A surface that mixes exposed hydrophobic side chains with charged ones poses a double problem: a binder must cover the first while leaving the second either solvated or suitably paired. This site on the bacterial ferric uptake regulation protein is such a surface, with phenylalanine, leucine and methionine lying among acidic and basic residues on helices and loops.

The target sequence is: MLRGYIAQKKLKSSRQRDEIARIFFSMKGHVNLDELYRQAARVNPRIGYTTVYRTLKLLTECGMAVERKFADGQARYENVDQGEHHDHLICLSCGKILEFTDDRIEKMQEEIAARHHFAIKDHRLEIYGACADCLKKEKNSPSPPLGKGGYRGICR

The starting design, a 65-residue minibinder that meets the site with its β-strands, is: MRVVLILKSPRMVVLRVDDNIFLMYNPPRKRLQVSGPDEPVEYRVEDGVLIVRFVRSGKTVRIRL

The two are predicted to dock like this:
Amino acid sequence: MLRGYIAQKKLKSSRQRDEIARIFFSMKGHVNLDELYRQAARVNPRIGYTTVYRTLKLLTECGMAVERKFADGQARYENVDQGEHHDHLICLSCGKILEFTDDRIEKMQEEIAARHHFAIKDHRLEIYGACADCLKKEKNSPSPPLGKGGYRGICR
Amino acid sequence: MRVVLILKSPRMVVLRVDDNIFLMYNPPRKRLQVSGPDEPVEYRVEDGVLIVRFVRSGKTVRIRL
């Protein structure tokens, strides 16, 4: 009896974990925990918030998800297949993240690695600055505080 | 050995093997990613079937793409 109960609970937990993983891998871009929970709960209302959290931790520990903490202080998760989007423009004012890929950058990285006899496994490019929306707000400011190096200076 | 199909789409096929091994195959790029134990894998596609062999254990996973 006890062993049958434990096996049944383990099977139910594995099924919920598989459902959450399926939803996660079908989503694009950077997904936070609340977004994944809302989608999972729509498919199966019995899935709890904690189960979603633990599933994301499992996928991250297994290397199938990448956790990133961005300027807005929120952790977001991206599946590893989307890891081809290694490049980000990050707004220091509002925390907006723009993803990009450019074949010219990839080719330059490959050429540099070849000159140094280096085997590339991965790269990460993050460019910090101000998005279009924040630039519009800055133009409407009485005294725009543009500093050296864009928005990495002190803003008052 | 238990194999569970998590997701199958034109861009991504995700499987779970036993409790903690995930396989992610990208059909357009013909690239397989494996999570979990640091065990070498060999893989190929024959007649629309992905065949993954775990080198040390000898386990073989077959899934129609």

None of these binders has been made or assayed, and all structures and effects on binding are predictions. Each step is compared with the parent, the best design up to that point, and mutations always refer to the binder.

Step 1, R11Q/R29M, is expected to hurt binding. Both positions lie in loops, where R11 sits near the like charge of target K28 and R29 has no regular partner. Removing a repulsion might seem useful, but the variant cannot be placed reliably, and the old contacts do not explain the loss.

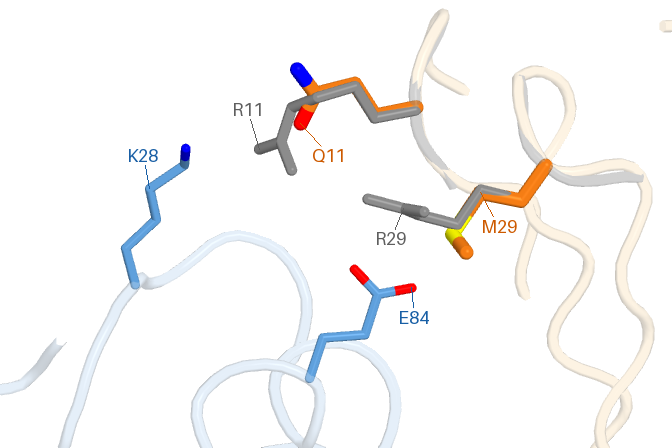
R11Q/R29M is overlaid on the parent's pose near target K28 and E84, with old side chains in gray, new ones in orange and target residues in blue. Throughout, dashed lines are the polar contacts of just the one model drawn; some don't hold up in repeat predictions, and the text doesn't count them.

Step 2, S35F on strand 4, is expected to help. Serine touches target C62 and M64, whereas phenylalanine lies against G63, M64 and V80. The ring probably covers this nonpolar patch more fully, even though binder F22 loses target L59 and binder M24 loses target M64. This variant becomes the parent.

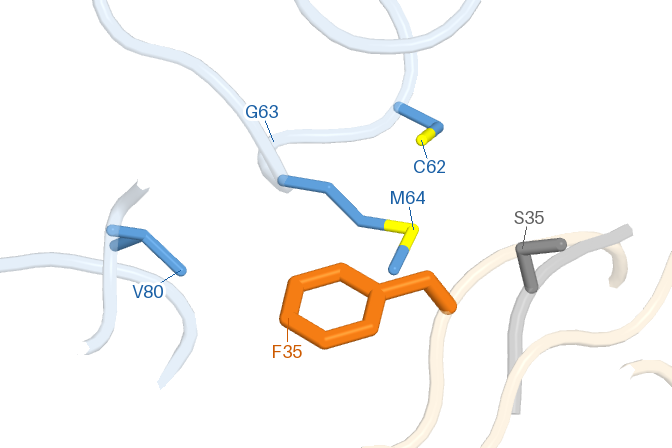
S35F is shown with target C62, G63, M64 and V80.

In step 3, M12R/N26Y is expected to make little difference. On strand 2, R12 retains methionine's contact with target F25 and adds hydrogen bonds to target N79 and the backbone of F25 and V80. On strand 3, Y26 trades asparagine's hydrogen bond with target D81 for one with the Q82 backbone. Desolvation costs and packing lost elsewhere may offset the gains, and the parent is retained.

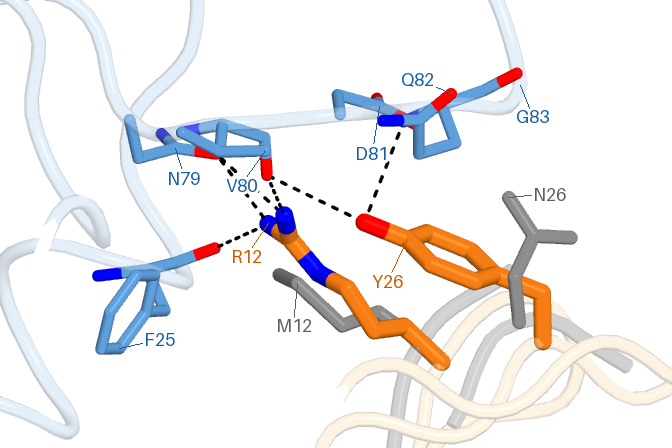
M12R/N26Y appears beside target F25, N79, V80, D81 and Q82.

I6L, on strand 1, is step 4 and is expected to hurt. Isoleucine rests against target D18, A21 and R22, but leucine misses A21. The binder also shifts, taking its M12 and M24 away from target F25. Moving the side chain's branch point thus seems to disturb packing well beyond the mutation.

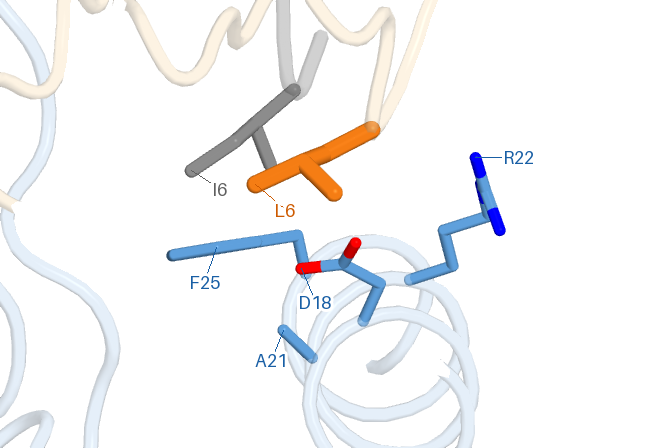
I6L is shown against target D18, A21, R22 and F25.

Step 5 introduces V14A on strand 2, which is expected to hurt severely. Valine contacts the ring of target F25, and with alanine no dependable binding mode emerges. A methyl group is presumably too short to maintain this hydrophobic contact.

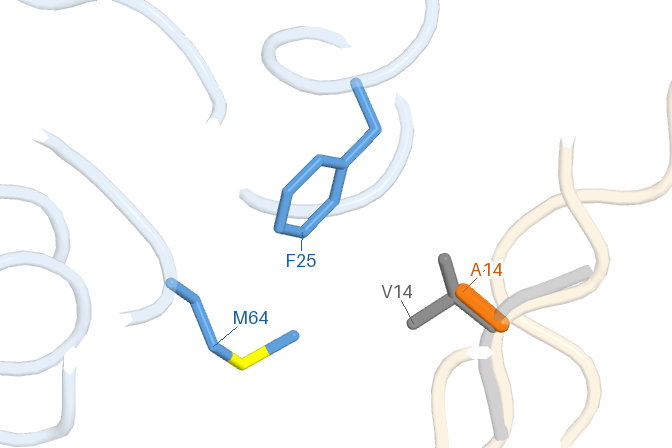
V14A is superimposed on the parent's pose beside target F25 and M64.

The pair in step 6, V14W/F35I, is expected to hurt greatly. It replaces the side chains that meet target F25 and the G63, M64 and V80 patch, and leaves the binder's placement uncertain. Tryptophan may crowd a space suited to valine, and isoleucine may cover less than a ring, but their effects cannot be separated.

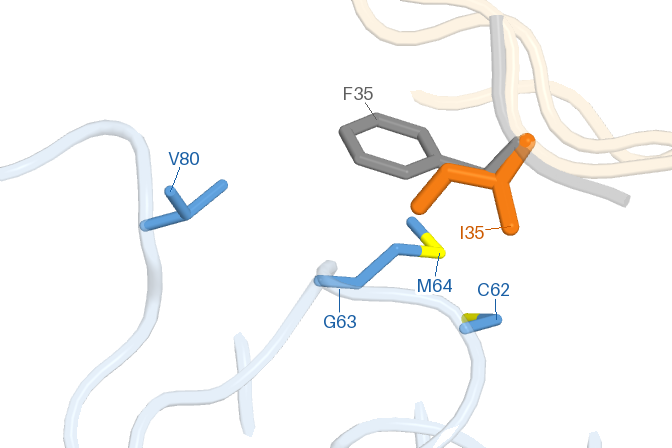
F35I is overlaid on the parent's pose near target C62, G63, M64 and V80.

Step 7, R16K/F35W, is expected to hurt sharply. In the parent, R16 on strand 2 forms a salt bridge with target D18 while F35 covers the patch around target M64; the variant gives no trustworthy complex. Charge and aromaticity are both conserved, so lysine's shorter reach or tryptophan's bulk may be responsible.

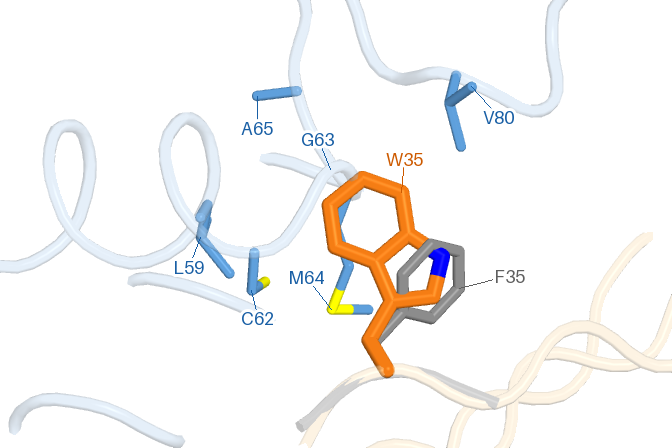
F35W is laid onto the parent's pose among target L59, C62, G63, M64 and V80.

For step 8, R16Q/R31D, binding is expected to be badly hurt. Glutamine cannot preserve the salt bridge to target D18, and on strand 4 an acid replaces an arginine that has no persistent contact in the parent. Either could disfavor approach to the target's carboxylates, although the modelled complex is too uncertain to show how.

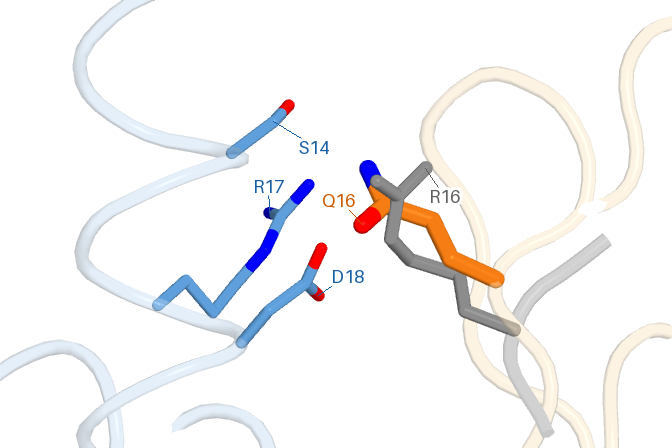
R16Q is superimposed on the parent's pose near target S14, R17 and D18.

Step 9 makes N26D/R29A and is expected to hurt. Binder N26 hydrogen-bonds to target D81, whereas D26 puts a negative charge beside it. Position 29 has no lasting contact in either form, so repulsion is the likelier cause, though binder D19 also loses a backbone hydrogen bond to target R17.

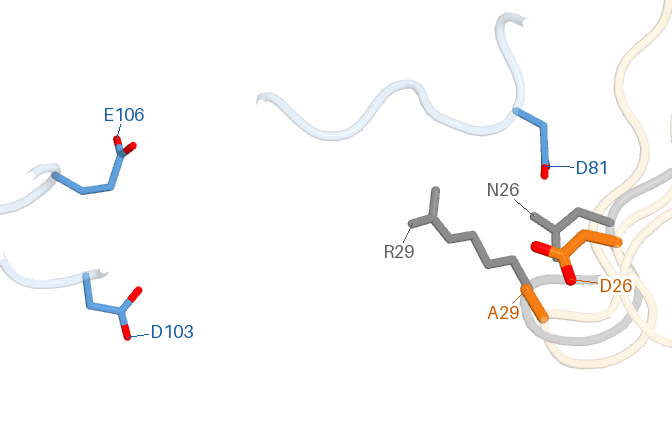
N26D/R29A is shown with target D81, D103 and E106.

L7T/F35T, in step 10, is expected to hurt a great deal. T7 on strand 1 still touches target F25, as leucine does, but T35 reaches only target C62 in place of G63, M64 and V80. Binder V14 and M24 also lose target F25, suggesting a broad decline in hydrophobic packing. The parent still carries S35F alone.

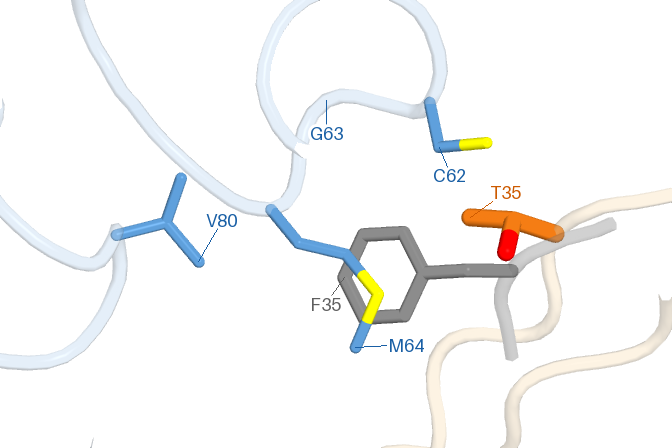
F35T appears beside target C62, G63, M64 and V80.

Step 11 combines I6L/L7H, which is expected to help. H7 keeps leucine's contact with target F25 and adds a hydrogen bond to target D81, while L6 meets target D18 and A21 but not R22. The binder shifts, so that its S9 also bonds to D81 and its F35 lies against target L2 and C62. Because I6L alone is unfavorable in the same parent, the gain points to histidine, whose ring can both pack and hydrogen-bond. Both mutations pass into the new parent.

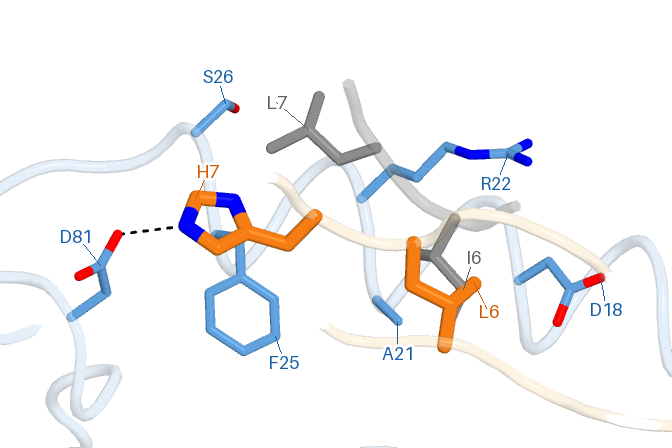
I6L/L7H is shown with target D18, A21, R22, F25 and D81.

In step 12, L6F/R16F is expected to hurt severely. The parent's L6 and R16 both touch target D18, the latter through the salt bridge, and the variant has no well-defined placement. Bulky rings may crowd this helix while depriving its carboxylate of a counter-charge.

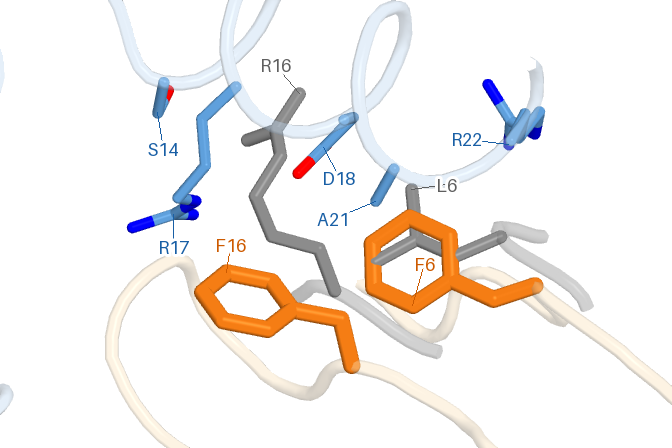
L6F/R16F is overlaid on the parent's pose along target R17, D18, A21 and R22.

Step 13, F35L, is expected to hurt. Leucine retains target C62 but loses target L2, the pose moves, and binder F22 parts from target L58. Hydrophobicity alone appears insufficient at position 35, where the reach and flat face of a ring probably matter.

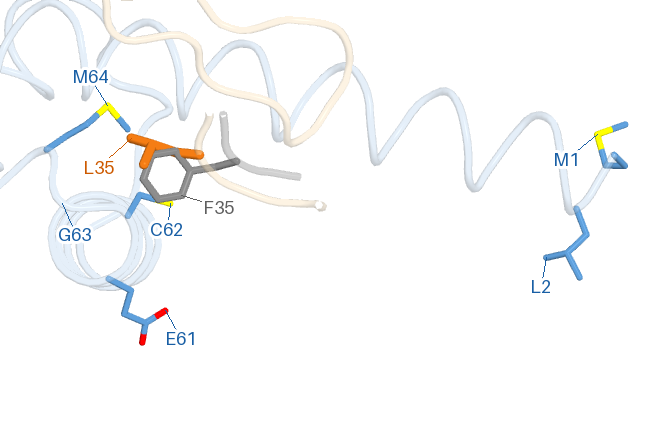
F35L is shown near target L2, E61, C62 and M64.

M12Y/F35Y, step 14, is expected to help. Y12 touches target V80 and D81, just as methionine does. Y35 exchanges target L2 for L58 and E61, keeps C62, and hydrogen-bonds to E61. Pairing a hydroxyl with that carboxylate is a plausible source of the gain, but neither mutation is examined alone. Both are carried forward.

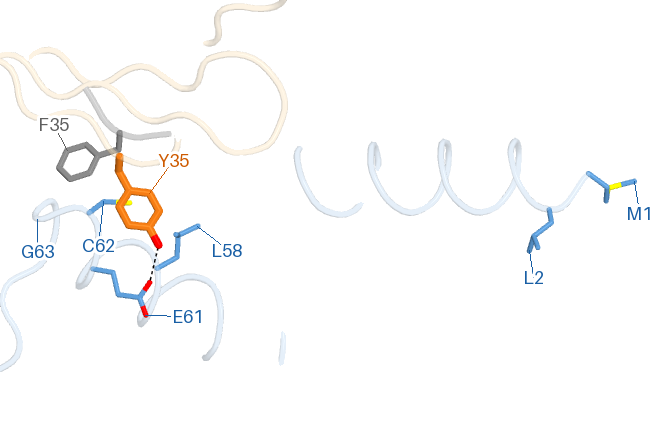
F35Y appears with target L2, L58, E61 and C62.

Step 15, F22Y/Y35F, is expected to leave binding about the same. On strand 3, Y22 preserves phenylalanine's contacts with target L58, C62 and M64 and adds a hydrogen bond to target R17, while binder N20 loses its own bond to R17. F35 keeps tyrosine's packing but cannot bond to target E61. These changes may roughly cancel, and the parent stands.

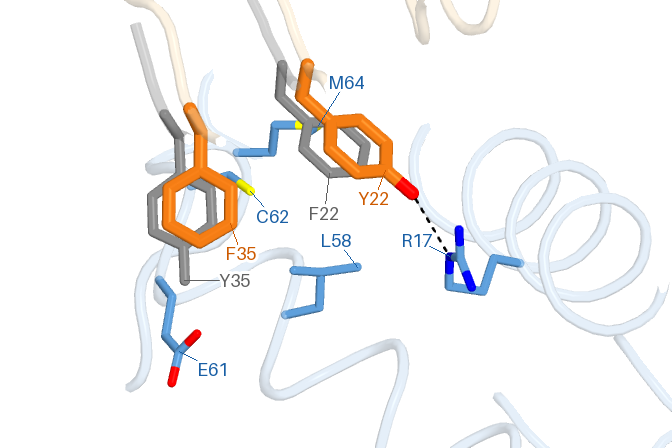
F22Y/Y35F is shown among target R17, L58, E61, C62 and M64.

In step 16, F22W/M24I on strand 3 is expected to hurt. W22 keeps target L58 and gains L59 but leaves C62 and M64, while I24 keeps target M64 and swaps G63 for C62. Binder V14 also loses target F25, and binder N20 its bond to target R17. The larger ring, the β-branched side chain or both may seat the sheet less well, and neither is kept.

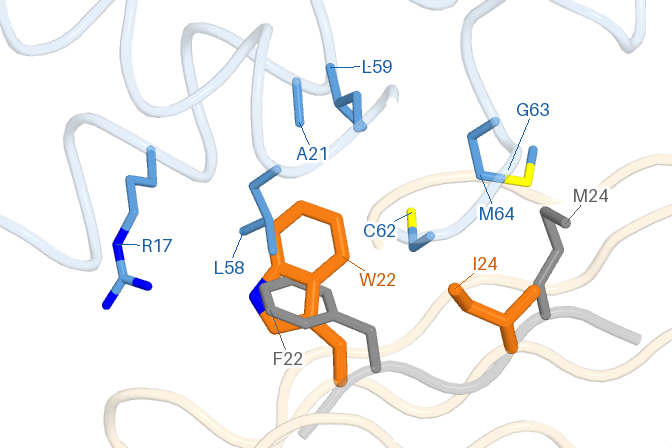
F22W/M24I is shown with target R17, L58, L59, C62, G63 and M64.

The best design overall is that of step 14, which differs from the start by I6L/L7H/M12Y/S35Y. Its interface is modelled with confidence, and it is predicted to bind far better than the starting design.

Its sequence is: MRVVLLHKSPRYVVLRVDDNIFLMYNPPRKRLQVYGPDEPVEYRVEDGVLIVRFVRSGKTVRIRL

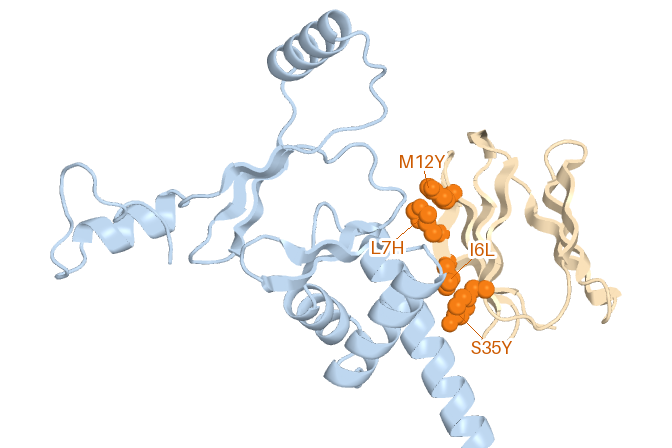
The whole final complex is shown with the target in pale blue, the binder in pale orange and the side chains that differ from the start as orange spheres.

The predictions favor a closely fitted hydrophobic center with polar partners for the surrounding acids. In the center, binder V14 meets target F25 and M64, binder F22 covers target L58, C62 and M64, and binder M24 lies against target G63 and M64. Position 35 does best with a six-membered aromatic ring, and tyrosine there can also bond to target E61. Histidine at position 7 links target F25 with D81, which binder S9 and Y12 also contact. Arginine at position 16 pairs with target D18, and every variant replacing it fares far worse, although each carries a second mutation.

The clearest things to avoid are alanine at position 14, leucine or serine at 35, and I6L without the accompanying histidine. Paired mutations also argue, less directly, against tryptophan at 14, 22 or 35 and against an acid facing target D81. Extra hydrogen bonds do not by themselves ensure better predicted binding, and they seem most useful when the side chain that makes them also keeps its hydrophobic contact.